# Mutating a nanobody against a gelsolin-like domain

The target is a gelsolin-like domain-containing protein from Protostomia, possibly a single domain of it.

Target sequence: MNRVDPAFARVDAKRAGFYVWRIENMQVVPIAKEFYGEFFRGDSYIVLSIKDVRGLDSHVHFWLGNDTSQDEAGVAAYKSVELDDLLGGSPVEHREVEGHESRRFLGYFPNGIK

Starting nanobody, numbered sequentially along the chain: QVQLVESGGGLVQAGGSLRLSCAASGFTSDFVLVHWYRQAPGKEREWVAAILLSNGNTHYADSVKGRFTISRDNAKNTVYLQMNSLKPEDTAVYYCNVVEWPVGTRAKRYWGQGTQVTVSS

Co-folded model of the target and the binder:
Amino acid sequence: MNRVDPAFARVDAKRAGFYVWRIENMQVVPIAKEFYGEFFRGDSYIVLSIKDVRGLDSHVHFWLGNDTSQDEAGVAAYKSVELDDLLGGSPVEHREVEGHESRRFLGYFPNGIK
Amino acid sequence: QVQLVESGGGLVQAGGSLRLSCAASGFTSDFVLVHWYRQAPGKEREWVAAILLSNGNTHYADSVKGRFTISRDNAKNTVYLQMNSLKPEDTAVYYCNVVEWPVGTRAKRYWGQGTQVTVSS
């Protein structure tokens, strides 16, 4: 597949935005915004943050629940690179693991993650 | 220090086979994704295949599924791209690309120098 997953089609690379996807059955699935910050330990997720403060500043994270399978973790990583490529290689990529998330990642969720 | 050395390119007739190698070592993380990309003259670089080194899971572009196989030999720190049923449109410089995710820092992405594959009619 060369390389626009339909799940990423709604991403506007030229505007600030915040996007969360879940890996479901080896596929990337968008999450409704009302569920942002609800991460299940059996799953893997992709998070894209685009901020426009003195130019675009993009970060792609994949988040691995402690009970996610190696297969789902692999899909999360590979799709994160696909998303990075779609955005022209400019995003900074991050691996986040349940219980050991970066300060930047936690900062996206002012009421915490669940 | 990460080291990436590609090899195995060459000239082959349509329908033939080649195996590309990417010797890749020196990573500071156990979470490493190795890709093959290719770029034909006058075209944008396109992704071909990927393998996650920890579990061996593979992914392929639609244009190569069923013809190309990515694999690994962890003892030799080498990733292979077996290319079968080659077509003239497979002609390109093939690049090994590695992404690693070290703990506590941003991912690092490394590119090889490329190896030429030419498929003649």

All structures and binding outcomes here are computed predictions, with no experiment behind them.

## 1. Ala107 to Leu

Ala107, in the nanobody's CDR3, rests against the target's strand residue Glu93, and their backbones share a hydrogen bond. Predicted affinity falls sharply with leucine. The mutant has no reliable docked position, so the starting design remains the baseline. Where two backbones approach this closely, there may be no room for a larger side chain.

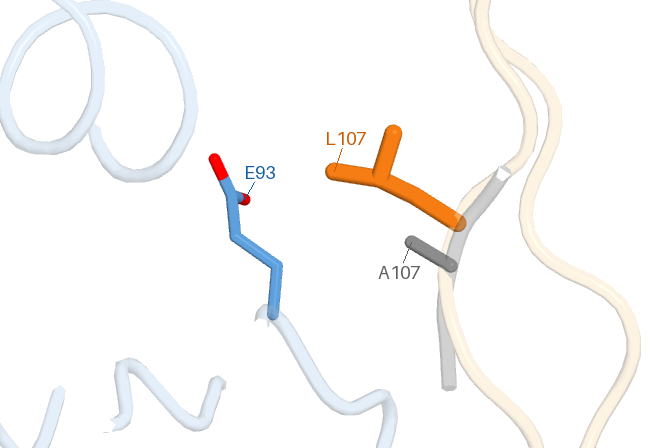
Ala107 to Leu beside Glu93, with the old side chain gray, the new one orange and the target blue. Here and below, any dashes link polar atoms that lie close in one sampled model; only those that persist from model to model count as bonds in the text.

## 2. Leu52 to Ile and Arg109 to Asp

Leu52 in CDR2 only grazes the target's Gly74, while Arg109 in CDR3 forms salt bridges with its Asp84 and Asp85. The computed verdict is much worse binding, with no convincing complex, and both mutations are dropped. Placing a negative charge beside two aspartates is the likelier cause, although neither change is tested alone.

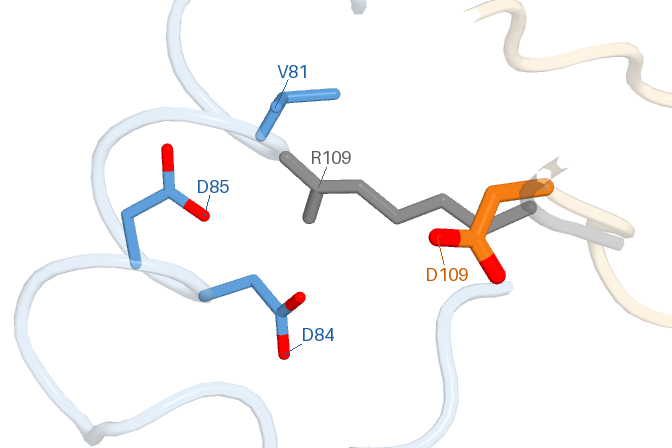
Arg109 to Asp, with the target's Val81, Asp84 and Asp85.

## 3. Ala107 to Gly

This mutation removes the methyl group from the alanine lying against the target's Glu93. In the model, binding stays about level, and alanine is retained. Glycine loses the packing but preserves the backbone hydrogen bond, suggesting that the main chain does most of the work here.

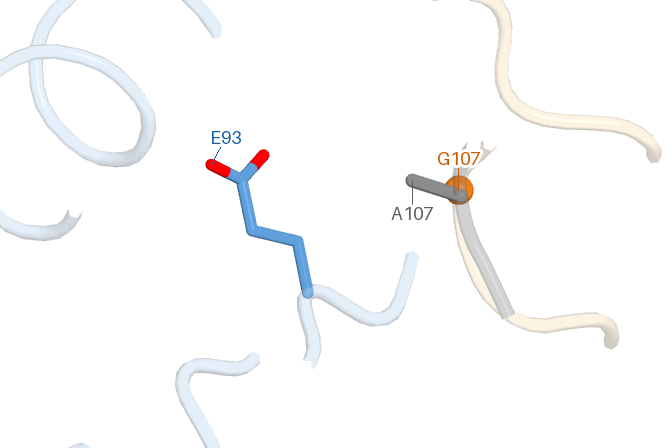
Ala107 to Gly, next to the target's Glu93.

## 4. Phe31 to Met and Trp101 to Asn

Phe31 in CDR1 contacts the target's Phe62, Ala73, Ala77 and Arg95. Trp101 in CDR3 covers Phe62, Ala77, Val81 and Glu93 through Arg95, and its backbone hydrogen-bonds to Arg95. Expected affinity drops steeply, and the baseline stands. The mutant cannot be placed with confidence. Removing both rings probably strips the interface of its hydrophobic core, though their separate shares are unknown.

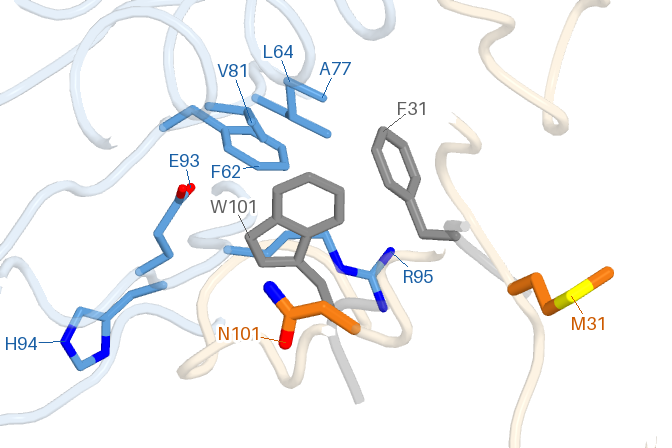
Phe31 to Met and Trp101 to Asn, overlaid on the baseline's pose near the target's Phe62, Ala77 and Arg95.

## 5. Asn55 to Ser and Arg106 to Pro

Asn55 in CDR2 lies against the target's Gln70 and hydrogen-bonds to its backbone. Arg106 in CDR3 leans on the target's Val92. Predicted binding improves, and this mutant becomes the baseline.

Ser55 still touches Gln70, without the hydrogen bond. Pro106 contacts both Val92 and His94, and the nanobody's His59 picks up the target's Val75. Proline may stiffen the loop next to its backbone pairing with the target, but either mutation could account for the gain.

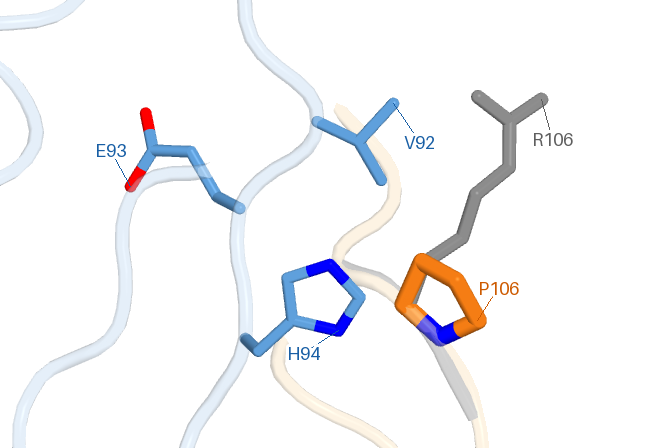
Arg106 to Pro, with the target's Val92, Glu93 and His94.

## 6. Trp101 to Phe and Arg109 to Lys

Trp101 spans the surface from the target's Phe62 and Arg95 to its Val81, and Arg109 pairs with Asp84 and Asp85. The model moves binding upward, and both mutations are carried forward.

Phe101 keeps Phe62, Arg95 and the backbone hydrogen bond, while Lys109 bridges only to Asp84. Elsewhere, the nanobody's Asp30 gains a salt bridge to Arg95, its framework contacts shift around the target's Asn2 and Arg3, and His59 loses Val75. Both new residues touch less than the old ones, so the benefit may come from the whole nanobody settling differently.

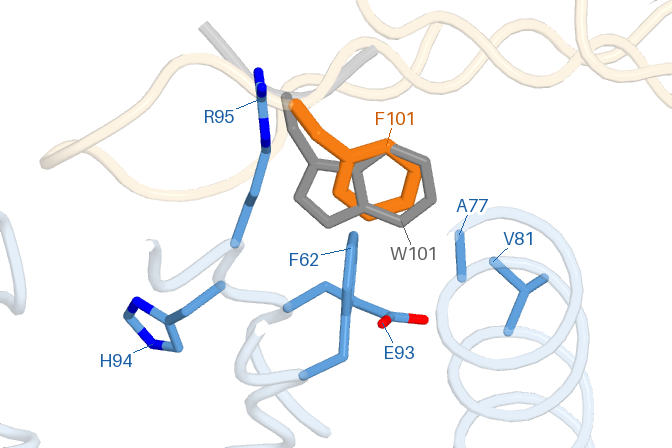
Trp101 to Phe, among the target's Phe62, Ala77, Val81 and Arg95.

## 7. Asp30 to Gln and Phe31 to Gln

In CDR1, Asp30 pairs with the target's Arg95, and Phe31 sits against Phe62, Ala73, Ala77 and Arg95. Predicted affinity is far lower, so neither mutation is kept.

Gln30 finds no lasting partner, and Gln31 touches only Arg95. CDR3 also loosens: Phe101 loses its backbone hydrogen bond, and Val103 leaves the target's Arg95 and Val97. Polar amides seem a poor substitute for a charge and a ring that help seat the neighboring loop.

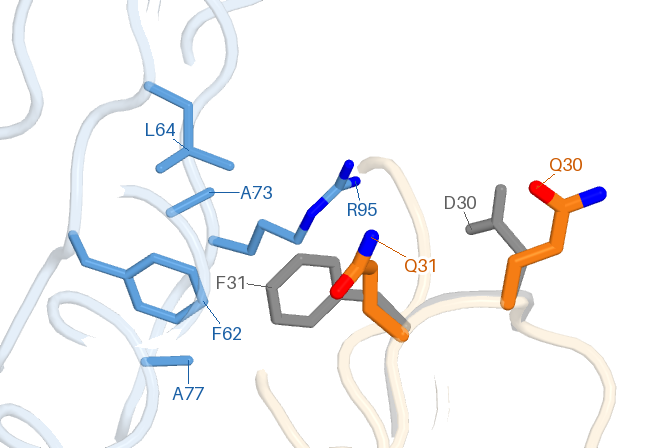
Asp30 to Gln and Phe31 to Gln, near the target's Phe62, Ala73, Ala77 and Arg95.

## 8. Ser55 to Arg and Phe101 to Leu

Ser55 now only brushes the target's Gln70, while Phe101 holds Phe62 and Arg95. Computed binding worsens greatly, leaving the baseline unchanged.

Arg55 packs against Gln70, and Leu101 keeps the same partners as phenylalanine. Lys109 gains a salt bridge to the target's Glu93, while Phe31 loses Ala73 and the framework's Glu46 loses Asn2. These shifts hardly explain so large a decline. A flat ring may fit against Phe62 and Arg95 better than leucine does, but Arg55 could also be responsible.

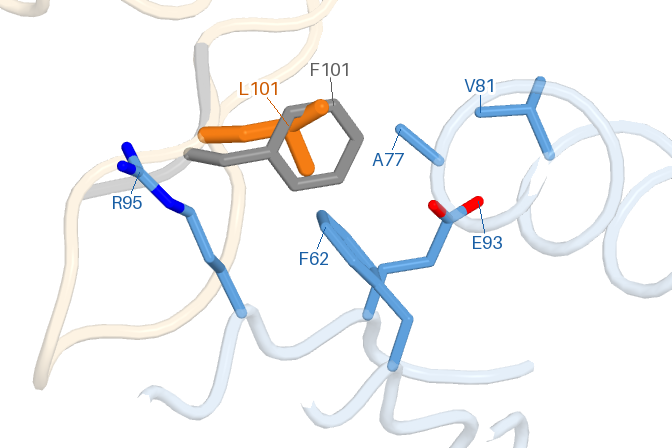
Phe101 to Leu, with the target's Phe62, Glu93 and Arg95.

## 9. Ala107 to Pro

Ala107 still pairs backbone to backbone with the target's Glu93. The model shows a steep fall in binding and no dependable complex, so alanine stays. Proline lacks an amide hydrogen and constrains the main chain, either of which could break the pairing. Together with the leucine and glycine mutants, this suggests a need for a small residue with a free backbone NH.

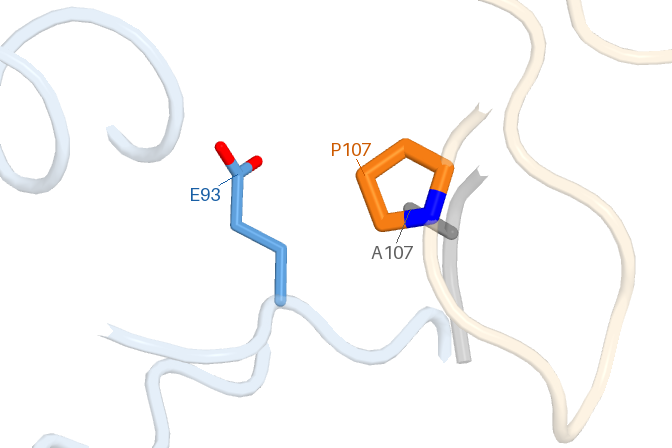
Ala107 to Pro, beside the target's Glu93.

## 10. Val103 to Ser

Val103 in CDR3 rests on the target's Arg95 and Val97. Predicted affinity is essentially flat, and valine is retained. Ser103 scarcely reaches Arg95, and the salt bridge from Asp30 disappears as well. Both interactions therefore appear dispensable, which hints that Phe31 was the costlier loss in mutant 7.

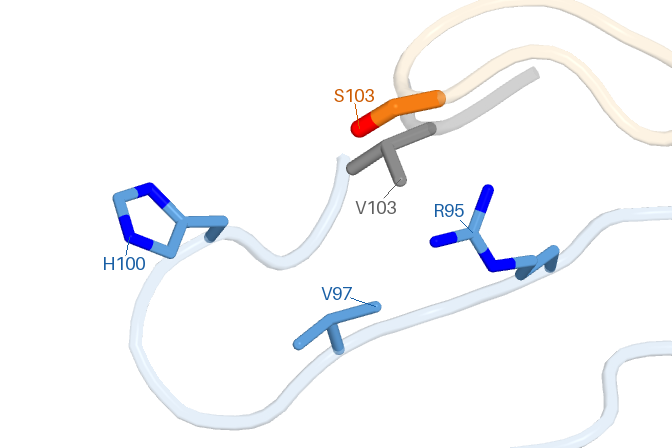
Val103 to Ser, with the target's Arg95, Val97 and His100.

## 11. Leu33 to Asn and Phe101 to Ile

Leu33 in CDR1 covers Ala77, Tyr78 and Val81 on the target's helix, and Phe101 contacts Phe62 and Arg95. The computed verdict is far weaker binding, and the pair is discarded. No trustworthy docking emerges. Asparagine puts a polar group on a hydrophobic face, and isoleucine replaces a flat ring with a branched chain; either could unseat the nanobody.

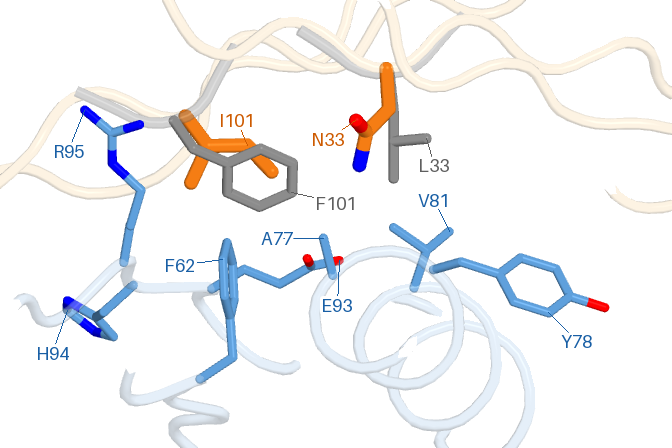
Leu33 to Asn and Phe101 to Ile, near the target's Phe62, Tyr78, Val81 and Arg95.

## 12. His35 to Arg

His35 in CDR1 touches the target's Val81. Modelled binding moves downward, and histidine stays.

Arg35 keeps Val81 and adds a salt bridge to Asp85, while the nanobody's Asp62 gains another to the target's Arg3. However, Phe31 trades Ala73 for Leu64, and the framework's Trp47 trades Arg3 for Asn2. The long side chain may nudge the nanobody out of register, costing more than the new charge pairs return.

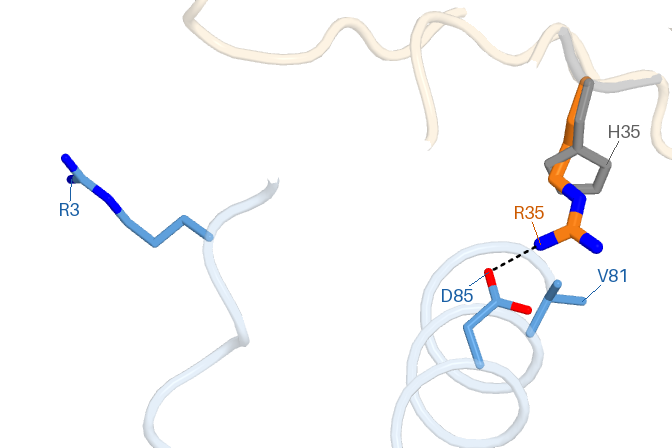
His35 to Arg, with the target's Arg3, Val81 and Asp85.

## 13. Val99 to His

Val99 in CDR3 touched the target's Val81 in the starting design but has no consistent partner in the baseline. Predicted affinity rises, and this mutant becomes the baseline.

His99 packs against Val81 and hydrogen-bonds to Glu93. Phe101 and Lys109 now also contact Glu93, and Lys109 hydrogen-bonds to the backbone of the target's Pro91. Histidine apparently has the reach and polarity to link the target's helix and strand, perhaps filling space left by the former Trp101.

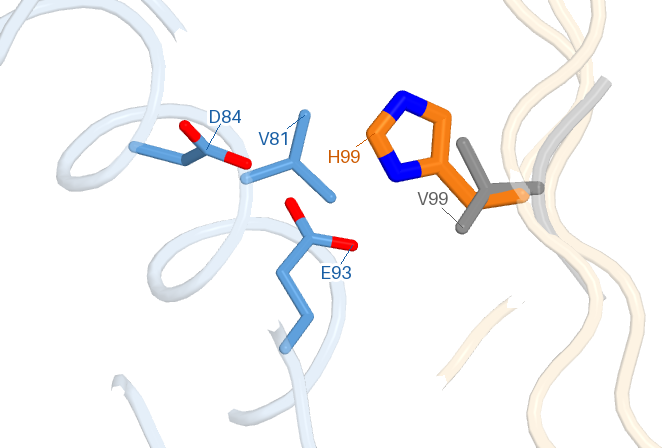
Val99 to His, among the target's Val81, Asp84 and Glu93.

## 14. Phe31 to Tyr

This mutation adds a hydroxyl to the ring facing the target's Phe62, Ala73, Ala77 and Arg95. Computed binding holds steady, and phenylalanine remains. Tyr31 loses the two alanines but keeps Phe62 and Arg95, suggesting that an aromatic ring against those two residues is what counts.

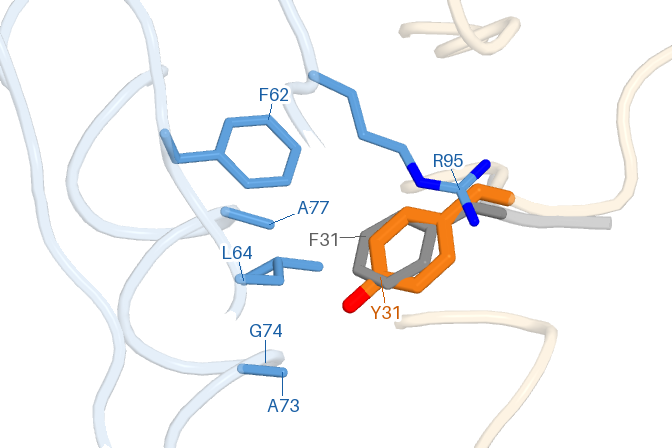
Phe31 to Tyr, with the target's Phe62, Ala73, Ala77 and Arg95.

## 15. His59 to Glu

His59 in CDR2 lies against the target's Tyr78. According to the model, binding declines, so the baseline stands. Glu59 still touches Tyr78, but the nanobody's Ala50 no longer does, and Phe31 gains the target's Leu64. A carboxylate with no charged partner probably suits this aromatic surface less well than a histidine ring.

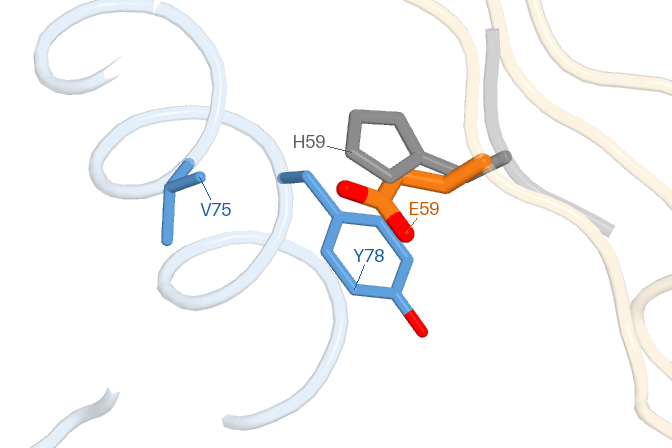
His59 to Glu, near the target's Val75 and Tyr78.

## 16. Leu52 to Pro

Leu52 in CDR2 makes only glancing contact with the target's Gly74. Expected affinity is about the same, and leucine is kept. Pro52 packs against Gly74, and the nanobody's Asn57 moves its hydrogen bond from the side chain of the target's Asp71 to its backbone. This tolerance further implicates Asp109 in mutant 2.

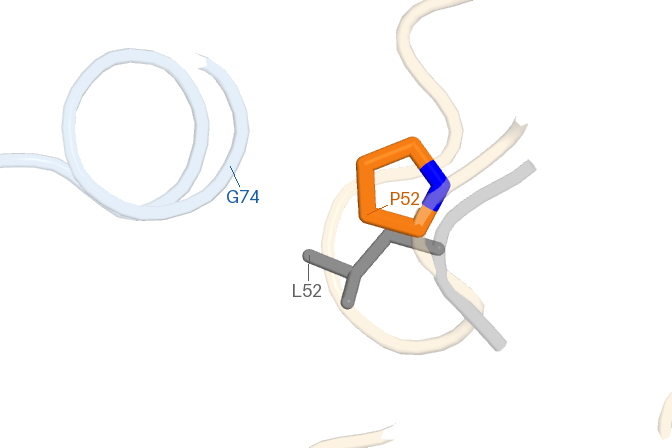
Leu52 to Pro, beside the target's Gly74.

## What the target wants from a binder

The best design is mutant 13, which carries Asn55 to Ser, Val99 to His, Trp101 to Phe, Arg106 to Pro and Arg109 to Lys. It is predicted to bind far better than the starting nanobody, through a confidently modelled interface.

Final sequence: QVQLVESGGGLVQAGGSLRLSCAASGFTSDFVLVHWYRQAPGKEREWVAAILLSSGNTHYADSVKGRFTISRDNAKNTVYLQMNSLKPEDTAVYYCNVHEFPVGTPAKKYWGQGTQVTVSS

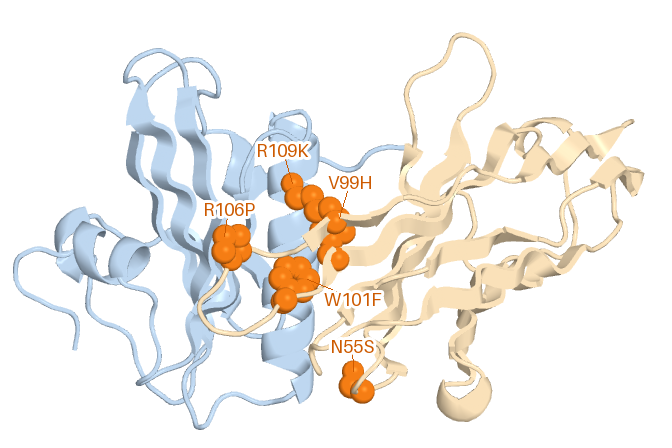
The final complex, with the target pale blue, the nanobody pale orange and its mutated side chains as orange spheres.

The predictions favor aromatic rings at nanobody positions 31 and 101, against the target's Phe62 and Arg95. Along the target's strand, they favor a small residue at 107 for backbone pairing with Glu93, and histidine at 99 to join Glu93 with Val81. The best design also has proline at 106 against Val92 and His94, and a positive charge at 109 facing Asp84, though neither is tested alone. On the target's helix, Leu33, His35 and His59 cover Tyr78 and Val81, while Tyr37 and Asn57 hydrogen-bond to Asp85 and Asp71. Positions 52 and 103 appear more forgiving.

The predictions disfavor leucine or proline at 107, arginine at 35 and glutamate at 59. Paired mutations also argue against removing either aromatic ring, making position 33 polar or making 109 acidic. Fit seems to matter more than added salt bridges, which can accompany weaker predicted binding.